Researcher: The target is a helix-turn-helix transcriptional regulator from Pseudomonadota: MAKSYQIDDCPVARTLDLIGERWTLLLLRDLLLHGPRRFQDFQASLPGVAPNTLSARLKTMEDNGLVRREMYSERPPRLEYVLTDKGKSLGPVVKAMREWGSKHR

The starting minibinder is: MEEIEERIKLVEEAGERKNSKNASFVLHFNLEELYSEIKAQIPVTEEITNLLNKMMKKAKAGEYTKEEVFEFAREIRKAVAEQ

Computed backbone of the complex, before any changes:
């Protein structure tokens, strides 16, 4: 939601509306490093996240156009999350965070 | 050096996927992260630069094979070990 911070025309705030919730950037990181991921793959990488929280984050990312679900098996039907082009465009943001975090241990 | 080896393994993992637009993006991203890690740990030689630039160009173009990625991984491990 572009105006949740009630700051007029702030691109950083608009970005935070998409990726500022806890866990979201770590989910993006997983998809950038590993490609398509199933729900249980995220649970394995992020053992501290509650399943309902993870589900809510993934739905928000999907609603914001950062990920989509794709069927990777038809029998039985199985889904995984894949970055959209919009989601992939956040790669440089995650890279900058990793670089900054590495320097400021 | 453990961090560089972890990055090389991620490049190999990305190269194991069937080549597609998404697979090539993930490979390219991991190659960029490997390059960043090498720069942070050791001097980047001309050999290391040439290996990375060649593989990143192929990855960005989607014009690579699984065998080429594994050969890159072998060559980059050797070049890094020589530092």
């Amino acid at each position: 939601m572009a105006k949740s911070y009630q700051i007029d025309d702030c691109p950083v705030a608009r970005t935070l509306d998409l990726i500022g919730e806890r866990w979201t950037l770590l989910l993006l990181r997983d998809l950038l490093l590993h490609g398509p991921r199933r729900f249980q793959d995220f649970q394995a990488s992020l053992p501290g996240v509650a399943p309902n929280t993870l589900s809510a984050r993934l739905k928000t990312m999907e609603d914001n156009g950062l990920v989509r679900r794709e069927m990777y098996s038809e029998r039985p039907p199985r889904l995984e999350y894949v970055l959209t082009d919009k989601g992939k465009s956040l790669g440089p943001v995650v890279k900058a965070m990793r670089e900054w975090g590495s320097k400021h241990r | 050096m453990e961090e560089i080896e972890e990055r090389i393994k991620l490049v190999e993992e990305a190269g194991e996927r069937k080549n597609s637009k998404n697979a090539s993006f993930v490979l390219h991203f991991n190659l960029e992260e490997l390059y960043s890690e090498i720069k942070a740990q050791i001097p980047v030689t001309e050999e290391i630069t040439n290996l990375l630039n060649k593989m990143m160009k192929k990855a960005k173009a989607g014009e690579y094979t699984k065998e080429e990625v594994f050969e890159f991984a072998r060559e980059i491990r050797k070049a890094v070990a020589e530092q």

Modeller: Every structure and binding outcome here comes from computational prediction rather than measurement.

Researcher: Does L10K/E32D/S36D in the binder help or hurt?

Modeller: It hurts predicted binding badly. Originally, binder L10 grazes target L33 and H34, while binder E32 and S36 skim the target helix around K95. The candidate has no reliable placement, so contacts cannot explain the loss. The parent sequence, meaning the best design so far, stays unchanged whenever a candidate loses.

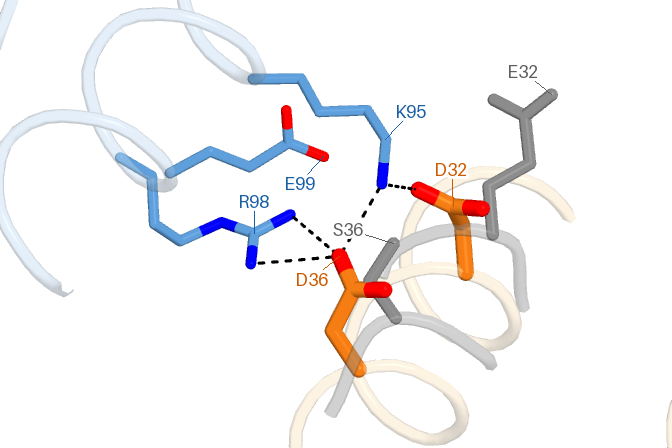
Binder S36D and E32D near target K95, R98 and E99, with old side chains gray, new ones orange and target residues blue. The close-ups each come from a single predicted structure, whose polar contacts are dashed; some don't hold up in repeat predictions, and the text doesn't count them.

Researcher: N22W and the parent sequence bind about equally. True or false?

Modeller: False; the candidate is predicted to bind far worse. Binder N22 sits in a loop, lightly touching target G35, P36, V82, L83 and K88. Tryptophan rests on P36, but binder V26 loses its contact with target G35. The large ring probably crowds this junction.

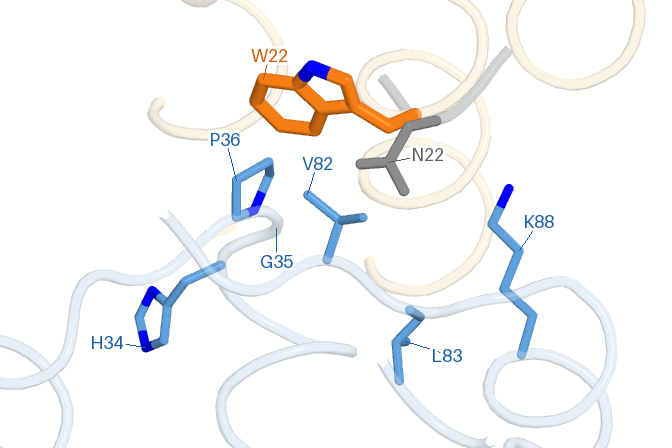
Binder N22W among target G35, P36, V82, L83 and K88.

Researcher: Is E13R/F29W/E32Q an upgrade?

Modeller: No, it's a predicted downgrade. In binder helix 1, E13R loses the hydrogen bond to target H34. In helix 2, W29 keeps the phenylalanine's contacts with target L32, L33 and G91 and adds K95, which binder residue 32 still only brushes. The wider packing apparently does not offset the costs.

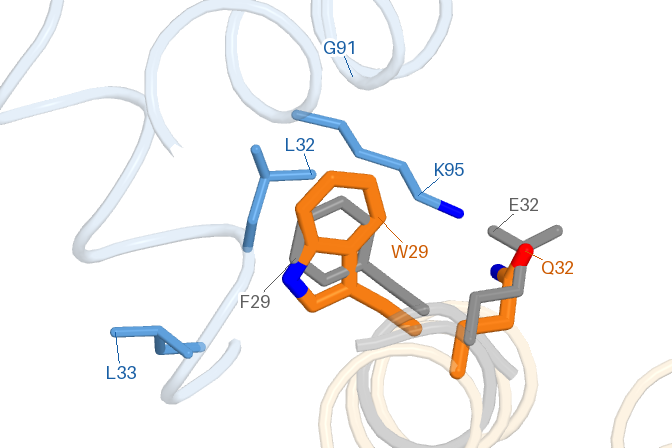
Binder F29W and E32Q beside target L32, L33, G91 and K95.

Researcher: Does N22S/E33K help or hurt?

Modeller: It hurts severely in the prediction, leaving no dependable binding arrangement. Serine shortens the loop side chain near target L83 and K88, and lysine replaces the helix 2 glutamate that pairs with target R98. Charge repulsion is plausible, though the substitutions' effects cannot be separated.

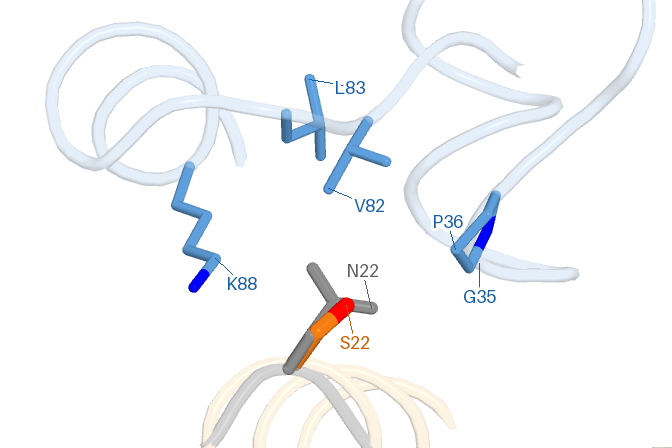
Binder N22S, overlaid on the parent's pose, near target P36, L83 and K88.

Researcher: F29Y/N30W/E33Q binds about as well as the parent sequence. True or false?

Modeller: False; its modelled binding is much worse, and its position is uncertain. In the parent, F29 covers target L32, L33 and G91, binder N30 hydrogen-bonds to the backbone of target L33, and binder E33 pairs with target R98. These helix 2 anchors change together, so none can be singled out.

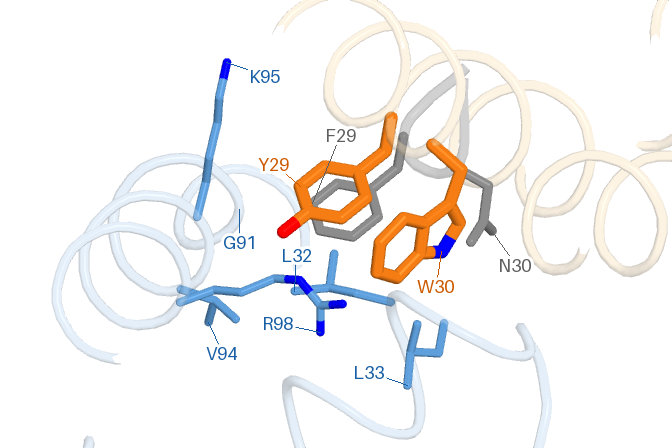
Binder F29Y and N30W near target L32, L33, G91 and R98.

Researcher: Is K21E/F25H/V26L an upgrade?

Modeller: No, it's a large predicted downgrade. K21E removes the binder loop's salt bridge to target D85. On helix 2, F25H keeps contact with target K88 but loses L32, and V26L shifts from target G35 to H34. Polar contacts appear elsewhere, but histidine may be too small and polar to cover the leucine.

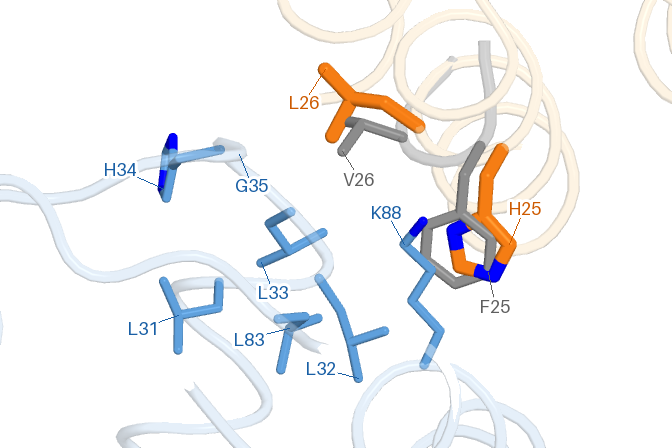
Binder V26L and F25H beside target L32, H34, G35 and K88.

Researcher: Does K21R/E33W/S36T help or hurt?

Modeller: It hurts computed binding greatly. The salt bridges from binder K21 to target D85 and binder E33 to target R98 disappear, and the new arginine only grazes target K88. Tryptophan lies against target L33 and R98, and threonine against E99. Even with binder E37 now pairing with R98, the exchange seems poor.

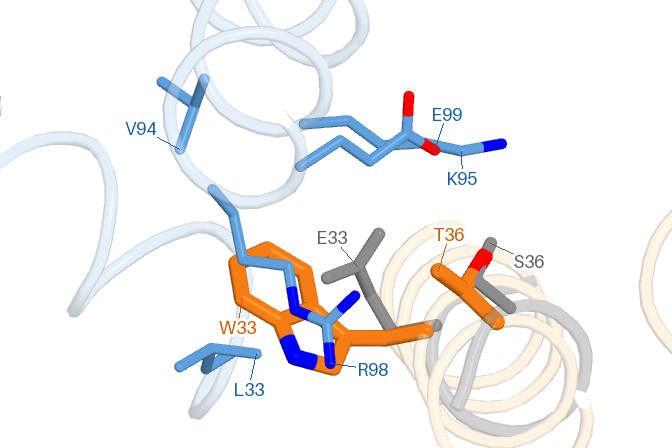
Binder E33W and S36T near target L33, R98 and E99.

Researcher: V26W leaves binding about the same. True or false?

Modeller: False; predicted binding is worse. The valine touches target G35, whereas tryptophan spreads across L33, H34 and G35 and hydrogen-bonds to the L33 backbone. Binder K21 also comes near the similarly charged target R68, a possible cost, but the contacts do not clearly explain the decline.

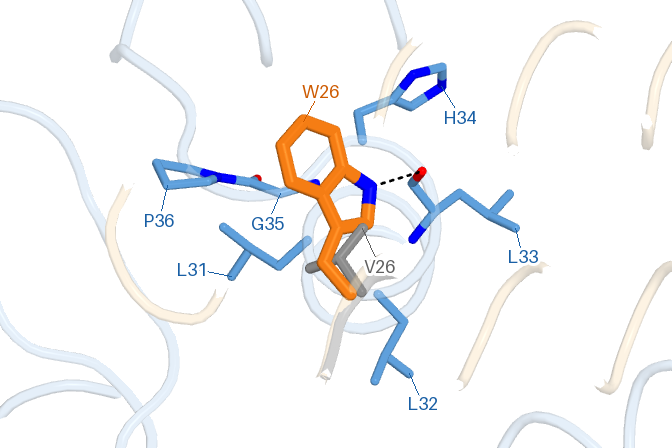
Binder V26W beside target L33, H34 and G35.

Researcher: Is E13D/V26L/S36A an upgrade?

Modeller: No, it's a modelled downgrade. Leucine extends the valine's reach to target L33 and H34, and alanine remains peripheral near target R98. However, the shorter aspartate loses the hydrogen bond to H34, and binder N30 no longer nestles against target L33. Those losses may outweigh the gains.

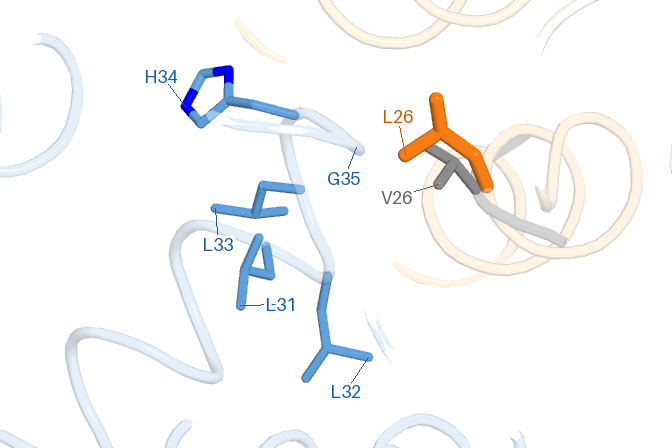
Binder V26L alongside target L33, H34 and G35.

Researcher: Does R17Q/F29A help or hurt?

Modeller: It hurts sharply, with no trustworthy complex predicted. In the parent, helix 1 residue R17 hydrogen-bonds to the backbone of target H34 and P36, and binder F29 covers the patch at target L32, L33 and G91. Glutamine has less reach and alanine has no ring, so either could be responsible.

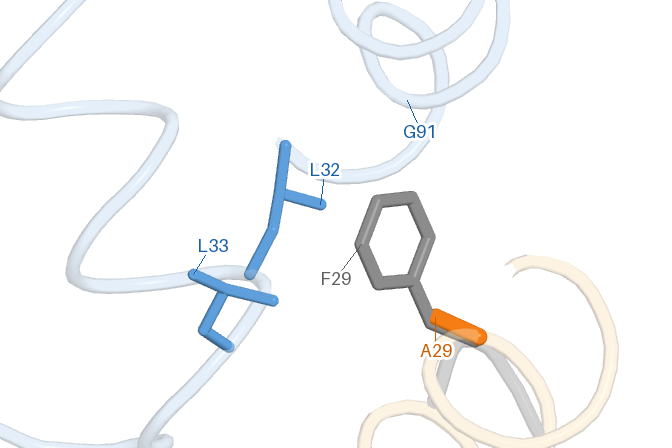
Binder F29A, overlaid on the parent's pose, facing target L32, L33 and G91.

Researcher: E33A and the parent sequence bind about equally. True or false?

Modeller: False; the candidate is expected to bind far worse. Alanine still touches target R98 but cannot form the glutamate's salt bridge. Binder E13 and V26 also lose their holds on target H34 and G35. This single substitution suggests that R98 needs a polar partner, ideally an acidic one.

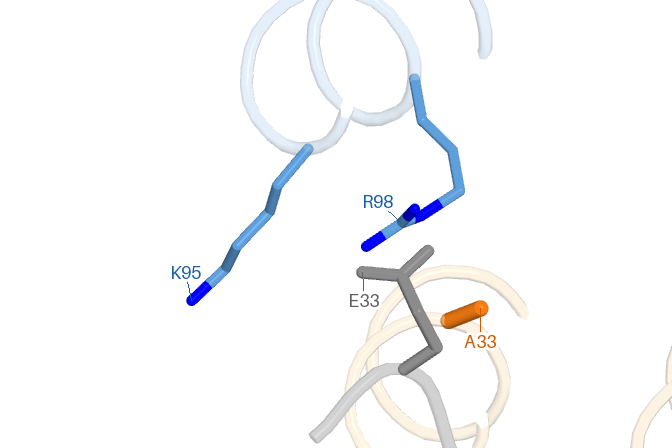
Binder E33A near target K95 and R98.

Researcher: Is E13R/F29H an upgrade?

Modeller: No, it's a steep predicted downgrade. E13R again gives up the hydrogen bond to target H34. F29H retains target L32 but loses L33 and G91, consistent with a smaller, more polar ring covering this hydrophobic patch poorly. Both substitutions may contribute.

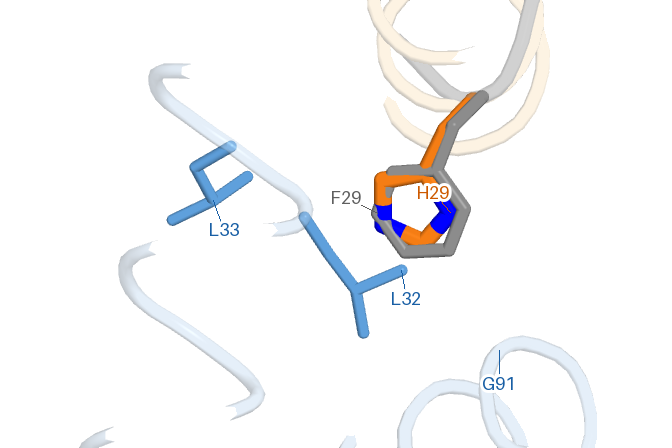
Binder F29H facing target L32, L33 and G91.

Researcher: Does N30L/E32R help or hurt?

Modeller: It hurts modelled binding badly, and no clear placement emerges. Leucine cannot make the asparagine's side-chain hydrogen bond to the backbone of target L33. Arginine brings positive charge where glutamate skimmed target K95. Either is a plausible cause.

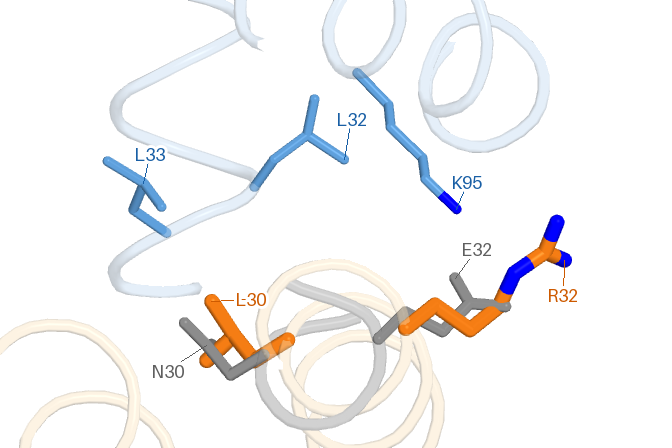
Binder N30L and E32R near target L32, L33 and K95.

Researcher: R7I/F25R roughly matches the parent sequence. True or false?

Modeller: False; predicted binding is far worse, with the arrangement unresolved. R7I removes a helix 1 positive charge near target R98, which might seem useful. But F25R replaces a ring lying against target L32 and K88 with a charge that lysine could repel. Any benefit from R7I remains unknown.

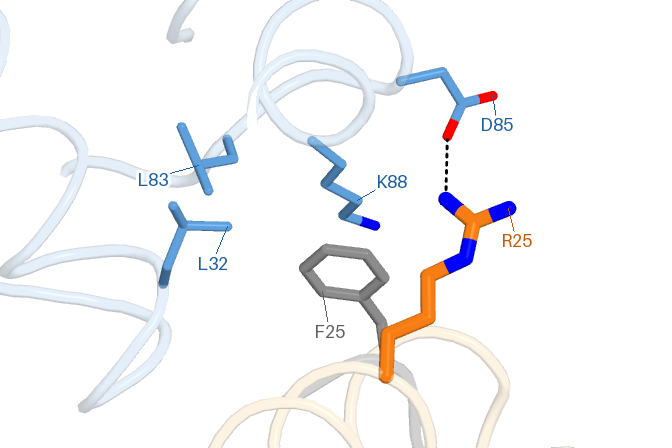
Binder F25R near target L32, L83, D85 and K88.

Researcher: Is K21A/F25Y/E33Q an upgrade?

Modeller: Yes, it's a predicted upgrade and becomes the parent sequence. K21A trades the salt bridge with target D85 for nonpolar contact with V82. F25Y preserves the ring's packing and adds a hydrogen bond to the backbone of target K88. E33Q replaces its salt bridge to target R98 with packing and a backbone hydrogen bond. Binder N22 gains hydrogen bonds to target L83 and K88, while binder E13 loses its bond to target H34. No substitution can take sole credit.

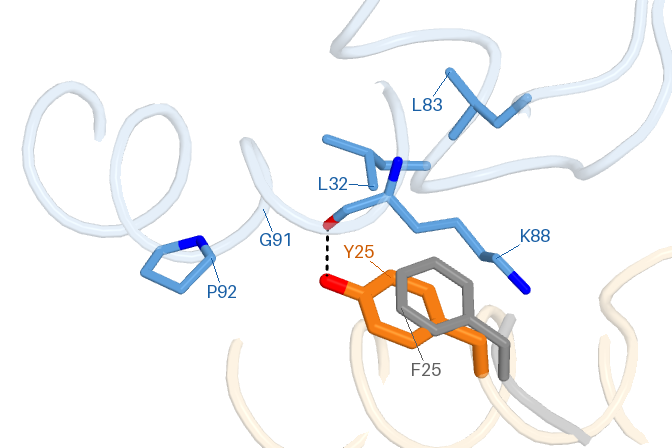
Binder F25Y beside target L32, K88 and G91.

Researcher: On that parent, does R7W/E13N/V26S help or hurt?

Modeller: It hurts heavily in the prediction. R7W swaps a like-charge approach for packing against target L33 and R98, and V26S trades contact with target G35 for hydrogen bonds to the L32 and L33 backbone. E13N loses its light touch on target H34. Binder A21 also leaves target V82, and binder N22 loses its bond to target K88, so a disturbed loop may be the cost.

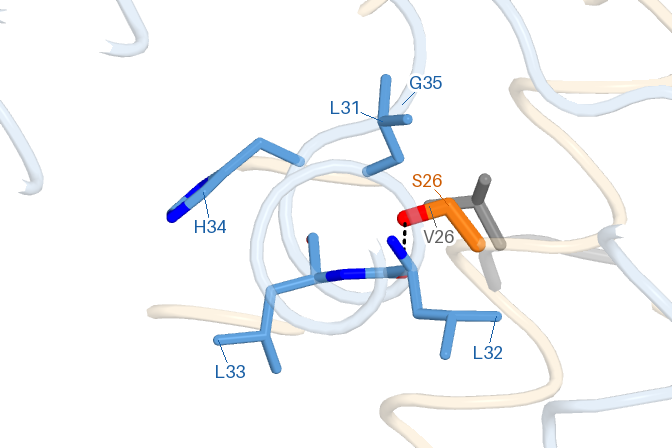
Binder V26S beside target L32, L33 and G35.

Researcher: R17K/N22D/Y25D binds about as well as its parent. True or false?

Modeller: False; computed binding is far worse, without a convincing complex. The replaced arginine bonds to the backbone of target H34 and P36, the asparagine bonds to L83 and K88, and the tyrosine covers L32 and K88. Aspartates might attract that lysine, but offer neither an amide hydrogen donor nor a ring, which may matter more.

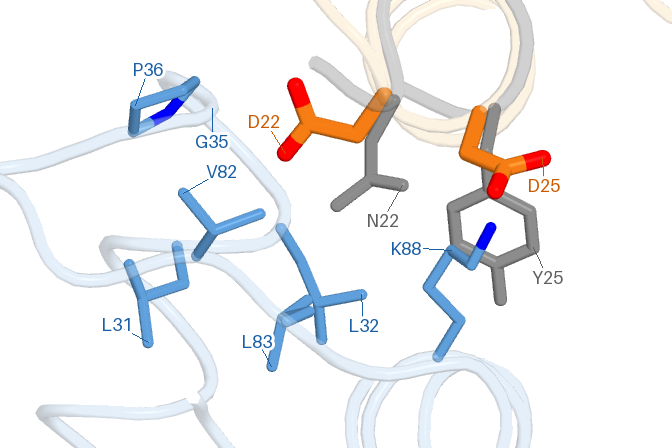
Binder Y25D and N22D, overlaid on the parent's pose, near target L32, L83 and K88.

Researcher: Is S20R an upgrade?

Modeller: Yes, it's a modelled upgrade and is carried forward. The binder's loop serine only brushes target P36. Arginine lies along target P36 and Y72 and forms a salt bridge with E80, and binder E13 regains its bond to target H34. A long side chain with a positive tip seems well suited to reaching this acidic edge.

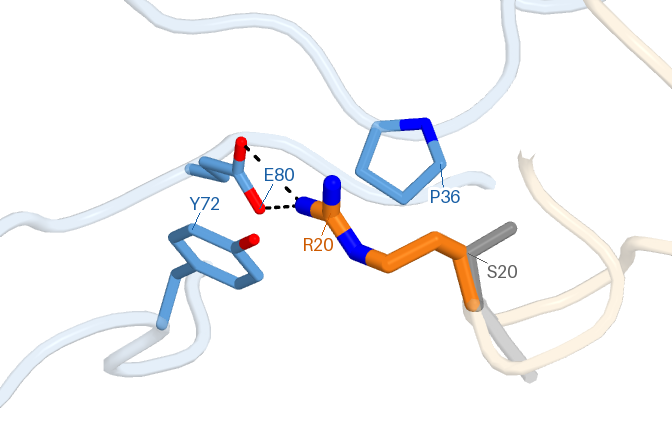
Binder S20R with target P36, Y72 and E80.

Researcher: Does Y25F/Q33E help or hurt?

Modeller: It helps predicted binding, and both reversions are kept. Y25F gives up the hydrogen bond to the backbone of target K88 but still rests against L32 and K88. Q33E restores its salt bridge to target R98, while binder E37 loses its own. The restored pairing may matter more than the hydroxyl, although the substitutions are not separated.

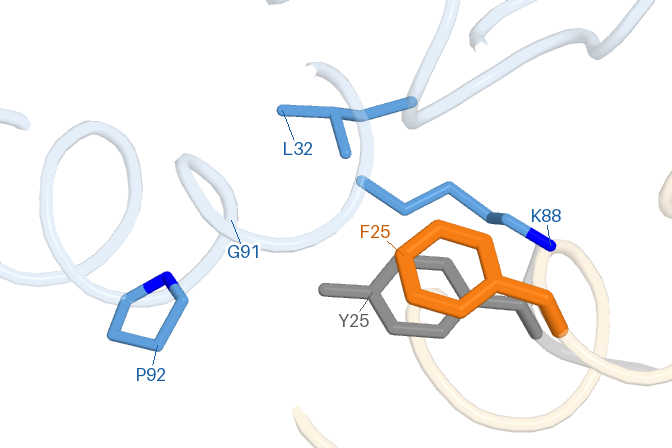
Binder Y25F beside target L32, K88, G91 and P92.

Researcher: Which design is best overall?

Modeller: That candidate, which differs from the start only by S20R/K21A and is predicted to bind far better, with a confidently modelled interface. Its sequence is: MEEIEERIKLVEEAGERKNRANASFVLHFNLEELYSEIKAQIPVTEEITNLLNKMMKKAKAGEYTKEEVFEFAREIRKAVAEQ

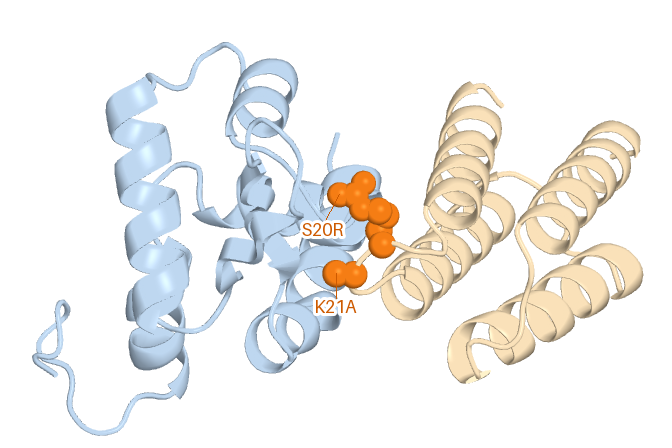
The final complex, with the target pale blue, the binder pale orange and the S20R/K21A side chains as orange spheres.

Researcher: What does this target want from a binder?

Modeller: The predictions favor a hydrophobic center, with binder F25 against target L32 and K88, and binder F29 over target L32, L33 and G91. Tyrosine appears tolerated at binder position 25. Alongside, they favor a compact binder V26, the amide of binder N30 bonding to the backbone of target L33, and an acidic binder E33 facing target R98, though glutamine works in one combination.

Around that center, they favor binder E13 and R17 hydrogen-bonding to the target stretch from H34 to P36. In the binder loop, long, positive R20 reaches target E80, small binder A21 meets target V82, and binder N22 bonds to target L83 and K88.

They disfavor tryptophan at binder position 22 or 26 and alanine at 33. Candidates with small, charged or histidine side chains replacing the central rings also fare poorly, though always alongside other substitutions. Extra contacts alone are no guarantee: the predictions favor preserving the center while reaching a complementary charge at its edge.